# Antibody loops against the flagellar protein FlbD

The target was the flagellar protein FlbD, from Bacteria.

Target sequence: MIKLTKTDGRELLLNPDLIEIVEEAPDTHITLNNGHRYLVLESAMEIREKIIFFRAEIQQKISGVIPFSEPG

Starting design, an antibody heavy chain (HC) and light chain (LC), each numbered sequentially: VH: EVQLLESGGGLVQPGGSLRLSCAASGFTFNKYAMSWVRQAPGKGLEWVSTISPLGLVTYDAESVKGRFTISRDNSKNTLYLQMNSLRAEDTAVYYCAKGAPGTPLKRAGNLFDPWGQGTLVTVSS VL: QSALTQPRSVSGSPGQSVTISCTGTRSDIGYGNFVSWYQQHPGKAPKVIIYDVSKRPSGVPDRFSGSKSGNTASLTISGLQAEDEADYYCSAYAGSSVLFGGGTKVTVL

Computed backbone of the complex, before any changes:
Amino acid sequence: MIKLTKTDGRELLLNPDLIEIVEEAPDTHITLNNGHRYLVLESAMEIREKIIFFRAEIQQKISGVIPFSEPG
Amino acid sequence: EVQLLESGGGLVQPGGSLRLSCAASGFTFNKYAMSWVRQAPGKGLEWVSTISPLGLVTYDAESVKGRFTISRDNSKNTLYLQMNSLRAEDTAVYYCAKGAPGTPLKRAGNLFDPWGQGTLVTVSS
Amino acid sequence: QSALTQPRSVSGSPGQSVTISCTGTRSDIGYGNFVSWYQQHPGKAPKVIIYDVSKRPSGVPDRFSGSKSGNTASLTISGLQAEDEADYYCSAYAGSSVLFGGGTKVTVL
């Protein structure tokens, strides 16, 4: 989940796997694969960064579990 | 405890360059947008620049666009401001400030907490 | 810098209330936009006392309150104390820019 702020100031947590399109025209519009749309304050590049951060954090937590790969 | 410590200020001639640093500790640096805010002697606060948590997005004040570059090195927990083509009106105390987690960059100033102690830049001929 | 307008100074006696105005445009203070207030004692870094128009961070006394009406935000300090003597700055947004007001010096008489 990534935290975004709508144009009215309310926050939401969004599953980024459901995002189909992000566009600025001129406000940032997120269109989900179910057709729902949200207007947010974050720029498209900011949303991209949040997605990168989110997936990197998941990868770190998965990589931190090494129950049977002890060296030596 | 969260700490921000600016350094790199000093006396420089007009047209010169200077690089400011802000050492951060006490929090997970790469989760937070960071900003520079300056204050000319005897004057008010002026926002300078803001950088996103991973450094992919920056916003600059019109007065410094093309001359100042904000950057960060998340492996060193350090925020930077490269200042080029300095002018007398750039004379100020420069503060680094931590934004709230997950806040849009457009709203970084809504909760600057904490601020560093500041570092003085004097641009004088 | 920005068009956020604050009075240059206000004063009050201990125990009284003072109010600082911050006036901007429809796009920086108007409907839906957030306003913050920062306190700065001489020689010190600024400290946030109000964010999101009216919210106080932990550790800020409840004698500090914020409000907004139209294009004007207000900071009210009730029960004025000597330590409240400082400069106060409002902050708002215009597009991708952070705006500060010119600052208001509060004097405790």

Every structure and every outcome described here came from a model's prediction; none was measured in an experiment.

## The tip of CDR-H1

The first design carried three mutations: tyrosine in place of HC Lys31, phenylalanine in place of HC Tyr32, and isoleucine in place of LC Asn33. It was about as likely to bind as the starting design, by the model, so the starting design stayed the running best. HC Lys31 sat in CDR-H1 against the target's Phe53, and the new tyrosine lay against the same ring. Neither HC residue 32 nor LC residue 33, in CDR-L1, had a steady contact with the target before or after. The contacts were thus nearly unchanged, in keeping with the level result, though any of the three could have masked an effect of another.

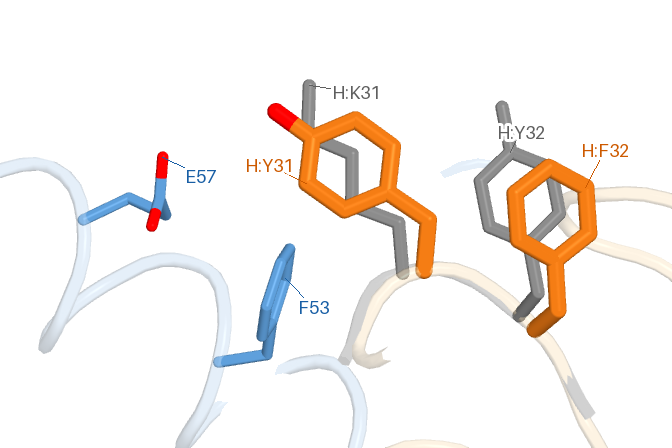
HC Lys31 to tyrosine and HC Tyr32 to phenylalanine, with the target's Phe53 and Glu57; old side chains are gray, new ones orange and target residues blue. Throughout, dashed lines are the polar contacts of just the one model drawn; some don't hold up in repeat predictions, and the text doesn't count them.

## CDR-H2 and CDR-H3 on the target helix

The next design had tryptophan in place of HC Tyr59, threonine in place of HC Pro104, and glutamine in place of LC Phe34. By the model it was far less likely to bind, and the running best was kept. HC Pro104, in CDR-H3, had rested against the target's Thr5, Leu41 and Glu42, while LC Phe34, in CDR-L1, had covered Gly9. HC Tyr59, in CDR-H2, had only grazed Ser43 and Glu46. The model could not settle on a position for any of the three new residues. Two of the changes put polar side chains where nonpolar ones had made contact, which may have cost packing, but the design does not show which mutation mattered most.

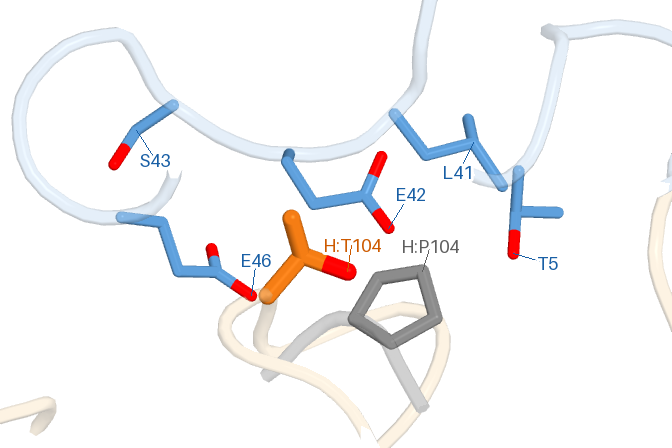
HC Pro104 to threonine, laid onto the earlier design's predicted position, with the target's Thr5, Leu41, Glu42, Ser43 and Glu46.

Two mutations in CDR-H2 followed: tyrosine in place of HC Leu54 and glycine in place of HC Leu56. This design was far less likely to bind, by the model, and was not carried forward. Both leucines had made backbone hydrogen bonds to the target's Glu49 and had lain against that residue, with HC Leu54 also reaching Phe53. No reliable arrangement was predicted for the replacements. Glycine has no side chain to fill the space a leucine occupied, which probably hurt; the part played by Tyr54 cannot be separated from it.

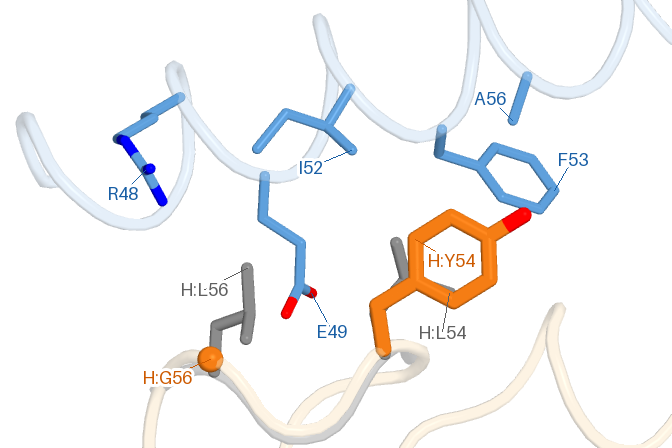
HC Leu54 to tyrosine and HC Leu56 to glycine, with the target's Arg48, Glu49, Ile52, Phe53 and Ala56.

A single mutation came next, arginine in place of HC Leu105 in CDR-H3. The model judged the design far less likely to bind, and the running best did not change. HC Leu105 had made a backbone hydrogen bond to the target's Glu46 and had its side chain against the same residue. With arginine there, the model no longer placed the loop with confidence. Opposite charges attract, so arginine beside a glutamate might look promising, yet the result suggests that a compact, nonpolar side chain suited this spot better than a long, charged one. Because nothing else was changed, the predicted loss belongs to this mutation.

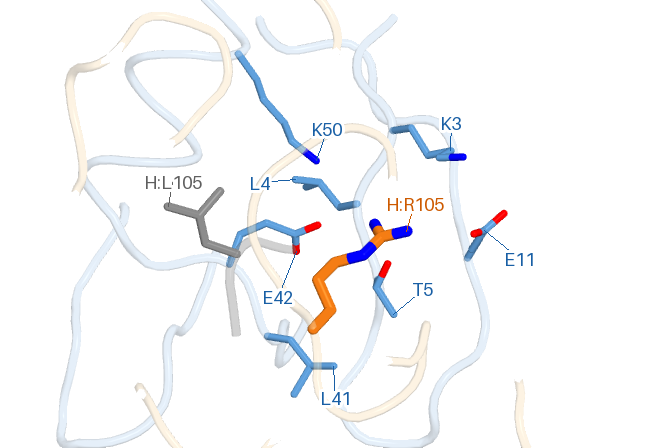
HC Leu105 to arginine, laid onto the earlier design's predicted position, with the target's Lys3, Leu4, Thr5, Glu11, Leu41, Glu42 and Lys50.

## CDR-H1 beside Phe53 and Glu57

Tyrosine in place of HC Lys31 was then tried alone. This design was more likely to bind, by the model, and became the running best, so Tyr31 was carried forward. The lysine had touched only the target's Phe53; the tyrosine kept that contact and added a hydrogen bond to Glu57. Tyrosine offers both an aromatic ring for Phe53 and a polar group for Glu57, a likely reason for the gain. In the first design the same tyrosine had lacked the bond to Glu57, and one of its companion mutations may have offset its benefit.

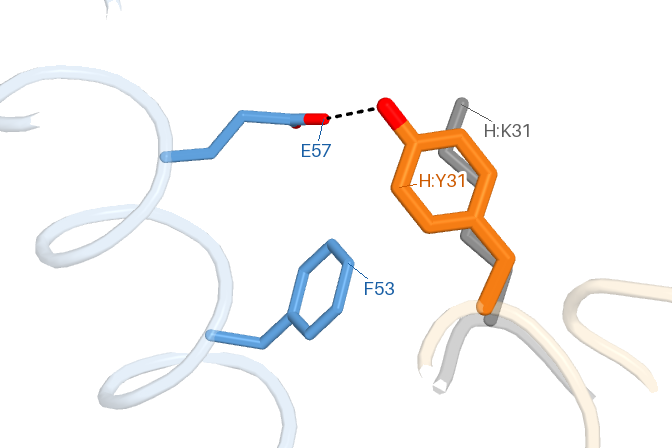
HC Lys31 to tyrosine, with the target's Phe53 and Glu57.

On that background, a design took alanine in place of HC Ser52, leucine in place of HC Gly55, and valine in place of HC Leu105. It was far less likely to bind, by the model, and the running best stood. HC Ser52 and HC Gly55, both in CDR-H2, had each hydrogen-bonded to the target's Glu49, the glycine through its backbone. HC Leu105 had held Glu46 as before. None of the three new residues was given a dependable position. Alanine has no polar group with which to replace serine's hydrogen bond, a plausible part of the loss, but the three effects cannot be told apart.

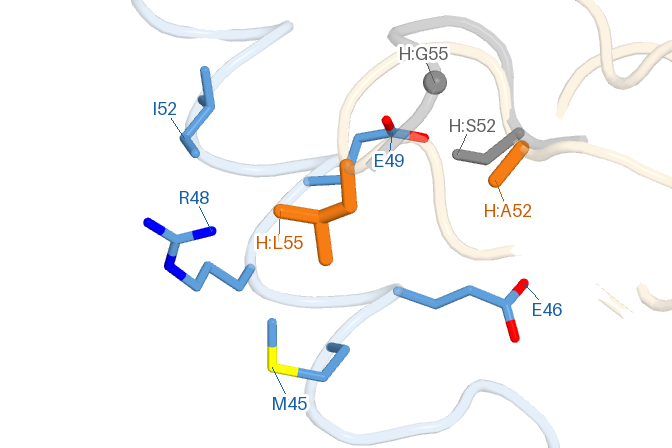
HC Gly55 to leucine and HC Ser52 to alanine, laid onto the earlier design's predicted position, with the target's Met45, Glu46, Arg48, Glu49 and Ile52.

Valine in place of HC Asn30 was next paired with arginine in place of HC Leu105. By the model, this design too was far less likely to bind, and neither mutation was kept. HC Asn30, in CDR-H1, had made only marginal contact with the target's Phe53, whereas HC Leu105 had both its backbone bond to Glu46 and its packing there. The model lost confidence in both positions. Arginine at 105 had already fared as badly alone, so it may account for much of this result; what Val30 did remains unknown.

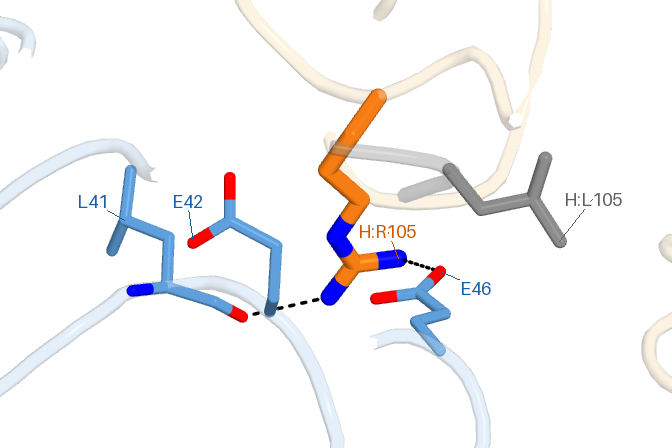
HC Leu105 to arginine, with the target's Leu41, Glu42 and Glu46.

## CDR-L1 near Gly9

Three mutations were combined next: leucine in place of HC Phe29, isoleucine in place of LC Asn33, and isoleucine in place of LC Val98. The design was more likely to bind, by the model, and became the running best with all three on board, alongside HC Tyr31. In the previous running best, the side chain of LC Asn33 had hydrogen-bonded to the backbone of the target's Asp8; Ile33 instead lay against Gly9. HC residue 29 and LC residue 98 had no steady contact with the target in either version. Elsewhere, the unchanged HC Lys106 came to rest on Leu41. Nonpolar contact in place of a polar one may have helped at LC residue 33, but the gain belongs to the set.

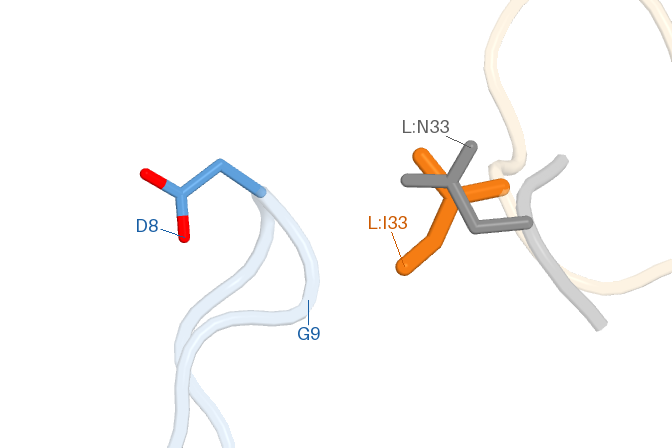
LC Asn33 to isoleucine, with the target's Asp8 and Gly9.

## The heavy-chain loops together

The following design placed histidine at two positions, in place of HC Tyr31 and of HC Leu105. It was far less likely to bind, by the model, and the running best was retained. HC Tyr31 had paired its contact on the target's Phe53 with a hydrogen bond to Glu57, and HC Leu105 had held Glu46. Neither histidine was placed reliably. Histidine is more polar than leucine, which may have suited residue 105 poorly, though the share of each mutation is unresolved.

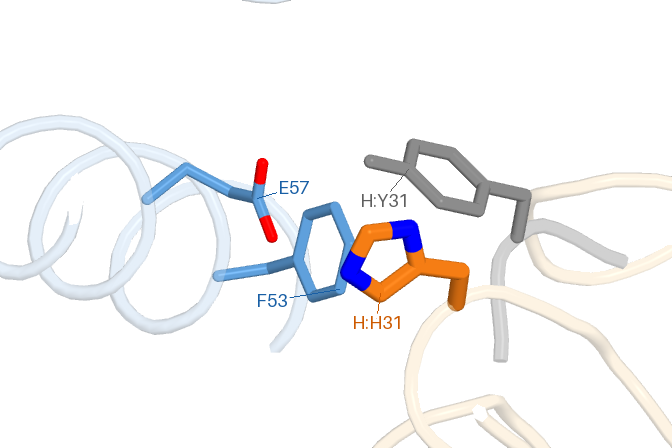
HC Tyr31 to histidine, with the target's Phe53 and Glu57.

Phenylalanine in place of HC Leu54, glutamate in place of HC Gly55, and glutamate in place of LC Tyr93 made up the next design. The model found it far less likely to bind, and it was set aside. HC Leu54 had lain across the target's Glu49, Ile52 and Phe53 while its backbone bonded to Glu49, as did that of HC Gly55. LC Tyr93, in CDR-L3, had brushed Leu41. All three replacements lacked a trustworthy position. A glutamate at HC residue 55 would bring negative charge near the target's own Glu49, a probable source of repulsion, but Phe54 and LC Glu93 were never tested apart from it.

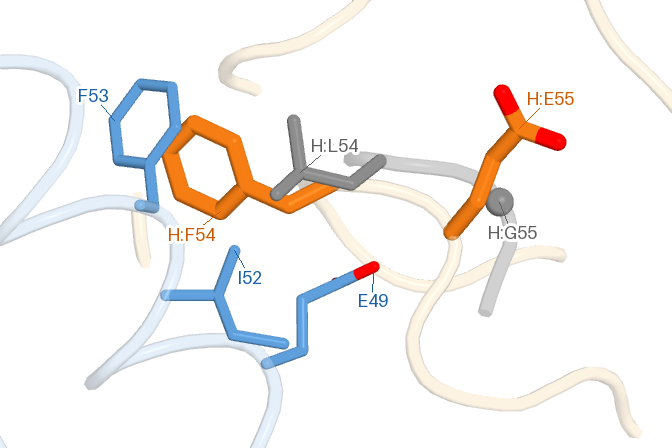
HC Leu54 to phenylalanine and HC Gly55 to glutamate, laid onto the earlier design's predicted position, with the target's Glu49, Ile52 and Phe53.

Lysine in place of HC Leu56 then came with threonine in place of HC Arg107. This design was also far less likely to bind, by the model, so the running best remained. HC Leu56 had bonded to the target's Glu49 through its backbone and covered it with its side chain; HC Arg107, in CDR-H3, had lain along Leu41. The model gave no firm position to either new residue. Threonine is much shorter than arginine and may have given up the reach to Leu41. As for Lys56, its charge opposite to that of Glu49 was evidently not enough to rescue the pair.

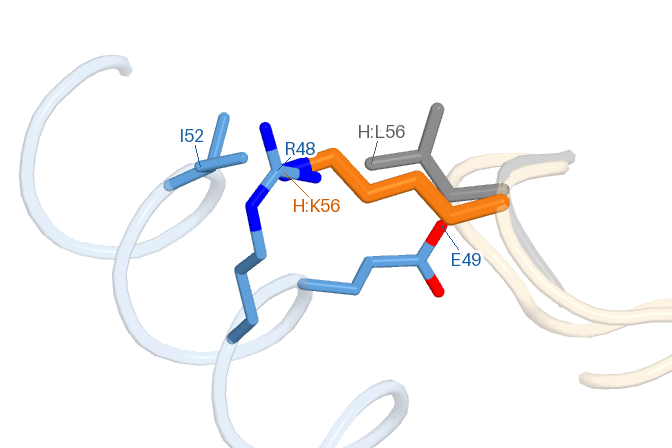
HC Leu56 to lysine, laid onto the earlier design's predicted position, with the target's Arg48, Glu49 and Ile52.

Arginine in place of HC Pro53, in CDR-H2, was tried by itself. The design was far less likely to bind, by the model, and the proline stayed. HC Pro53 had scarcely met the target's Glu49. Arginine gained a backbone hydrogen bond to Glu49 and contact with Phe53, but the binder as a whole settled differently on the target. The added contacts do not explain the loss; one possibility is that swapping a rigid proline for a flexible residue disturbed the loop.

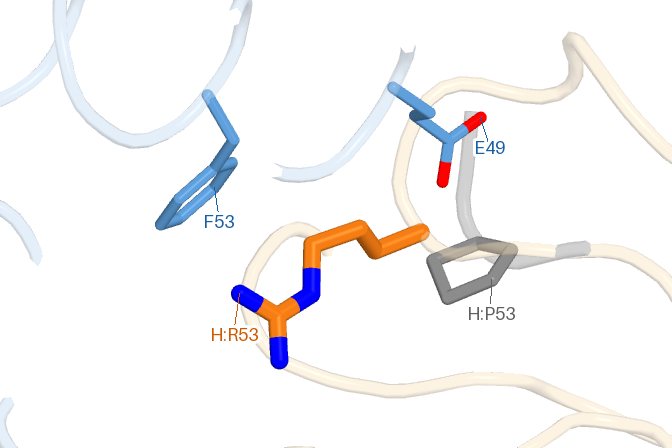
HC Pro53 to arginine, with the target's Glu49 and Phe53.

Next, aspartate replaced HC Leu54, serine replaced HC Leu56, and alanine replaced HC Gly102. By the model, the design was far less likely to bind, and none of these was kept. The two leucines had made their usual contacts with the target's Glu49, HC Leu54 reaching on to Ile52 and Phe53, while HC Gly102, in CDR-H3, had made a backbone hydrogen bond to Lys50. Confidence was lost at all three positions. Aspartate is small, polar and negative, an unlikely match for Phe53 and Glu49, but the separate contributions stay hidden.

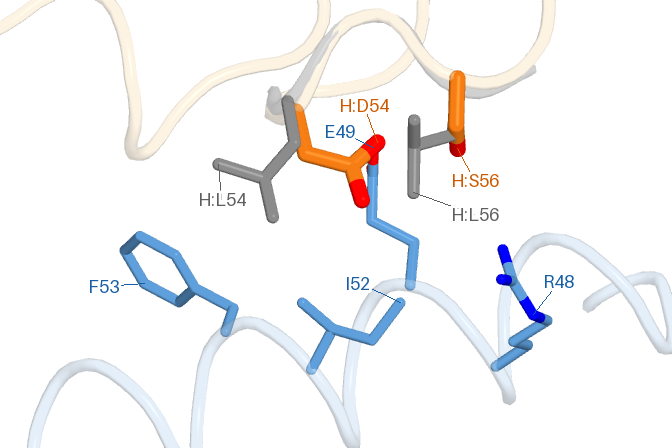
HC Leu54 to aspartate and HC Leu56 to serine, laid onto the earlier design's predicted position, with the target's Arg48, Glu49, Ile52 and Phe53.

Phenylalanine in place of HC Gly55 was joined by valine in place of HC Leu56. The outcome was a design far less likely to bind, by the model, and the running best held. The backbones of both original residues had bonded to the target's Glu49, with the leucine side chain against it as well. Neither new residue found a confident place. A large ring where glycine had no side chain may have crowded the loop; valine, still nonpolar but smaller than leucine, may or may not have added to the loss.

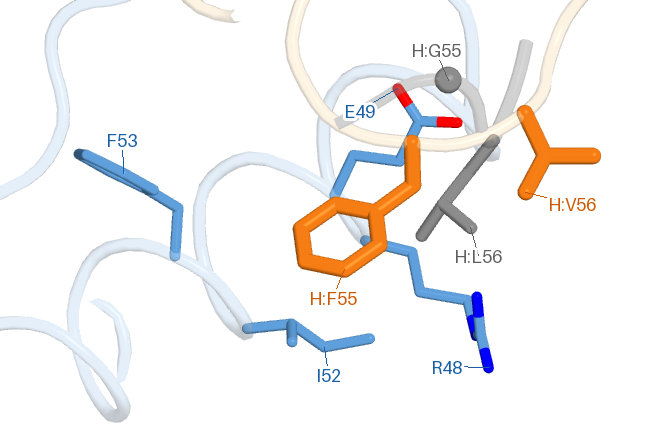
HC Leu56 to valine and HC Gly55 to phenylalanine, with the target's Arg48, Glu49, Ile52 and Phe53.

Isoleucine in place of HC Tyr31 was combined with tyrosine in place of HC Leu54. Again by the model, the design was far less likely to bind, and it was not adopted. HC Tyr31 had served both the target's Phe53 and Glu57, and HC Leu54 had covered Glu49, Ile52 and Phe53. No secure position emerged for the new pair. Isoleucine has no polar group to bond with Glu57, a likely cost, but Tyr54 changed at the same time.

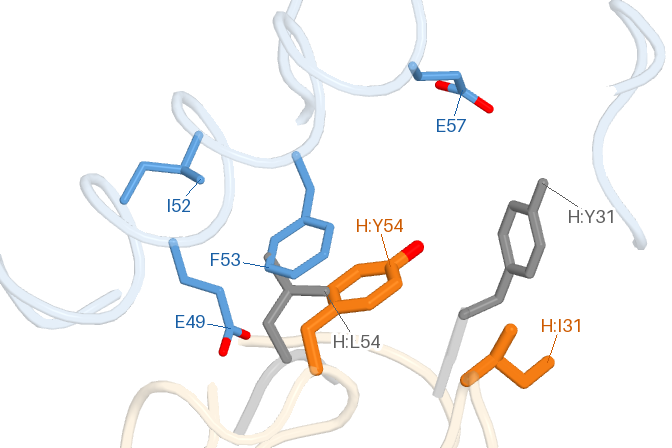
HC Leu54 to tyrosine and HC Tyr31 to isoleucine, with the target's Glu49, Ile52, Phe53 and Glu57.

## The outer part of CDR-L1

Another design had asparagine in place of LC Asp28 and arginine in place of LC Tyr31. It was more likely to bind, by the model, and became the running best, with both mutations carried forward. Neither position had a steady contact with the target before or after. LC Ile33, unchanged here, came to lie against the target's Leu41. The direct contacts do not explain the gain. Together the mutations removed a negative charge and added a positive one, which may favor a target with more acidic than basic residues, but that is only an inference.

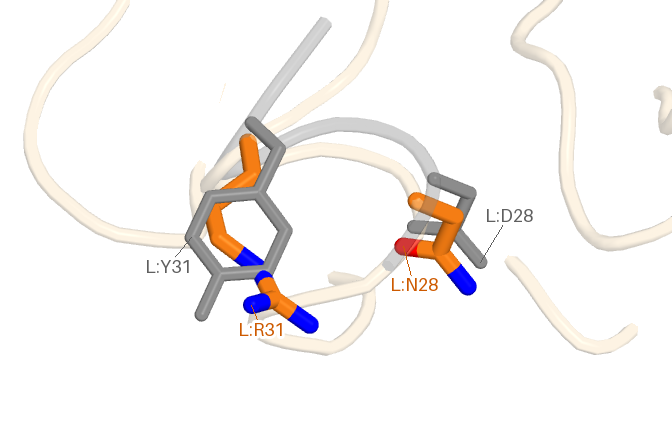
LC Tyr31 to arginine and LC Asp28 to asparagine, with no target residue close enough to be drawn.

## The complete interface

That design was the overall best, far more likely to bind than the starting design, by the model, which was also confident in its interface. It combined HC Leu29 and Tyr31 with LC Asn28, Arg31, Ile33 and Ile98.

Final design, HC and LC: VH: EVQLLESGGGLVQPGGSLRLSCAASGFTLNYYAMSWVRQAPGKGLEWVSTISPLGLVTYDAESVKGRFTISRDNSKNTLYLQMNSLRAEDTAVYYCAKGAPGTPLKRAGNLFDPWGQGTLVTVSS VL: QSALTQPRSVSGSPGQSVTISCTGTRSNIGRGIFVSWYQQHPGKAPKVIIYDVSKRPSGVPDRFSGSKSGNTASLTISGLQAEDEADYYCSAYAGSSILFGGGTKVTVL

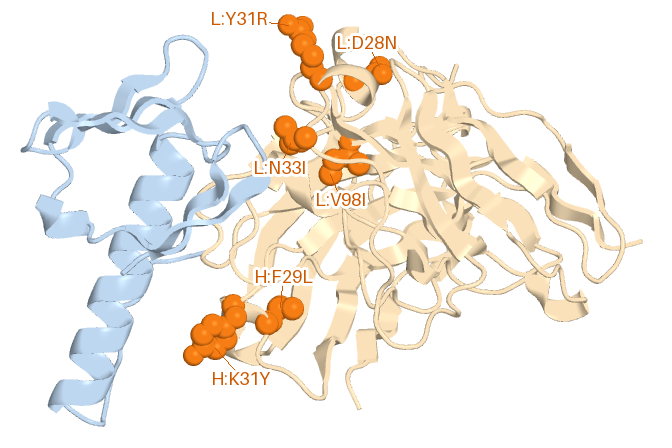
The whole final complex, with the target pale blue, the binder pale orange, and the side chains that differ from the start shown as orange spheres.

## What FlbD wants from a binder

The predictions favored a heavy chain that gripped the target's helical stretch from Met45 to Glu57. At HC residue 31 they favored tyrosine, which met Phe53 with its ring and Glu57 with a hydrogen bond; tested alone, it beat lysine. At HC residue 105 they favored leucine against Glu46, since arginine alone was predicted to cost a great deal.

In CDR-H2, the predictions favored keeping Ser52, Pro53, Leu54, Gly55 and Leu56 around Glu49 and Phe53. Only the proline was tested alone, where arginine did badly. The others changed only in company, so the case for each is suggestive. In CDR-H3, Pro101 and Gly102 offered backbone hydrogen bonds to Lys3 and Lys50, while Pro104, Lys106 and Arg107 lay on or near Leu41. These too were either untested or changed only in groups.

On the light chain, a nonpolar isoleucine at residue 33 was favored as part of a successful set, and a shift toward positive charge at residues 28 and 31 as a pair.

The predictions advised against acidic side chains close to Glu49, though these were seen only in combinations. They also warned against assuming that a positive charge beside a glutamate will help: arginine at HC residues 53 and 105 was predicted to be harmful by itself. More contacts were no guarantee either, as Arg53 showed.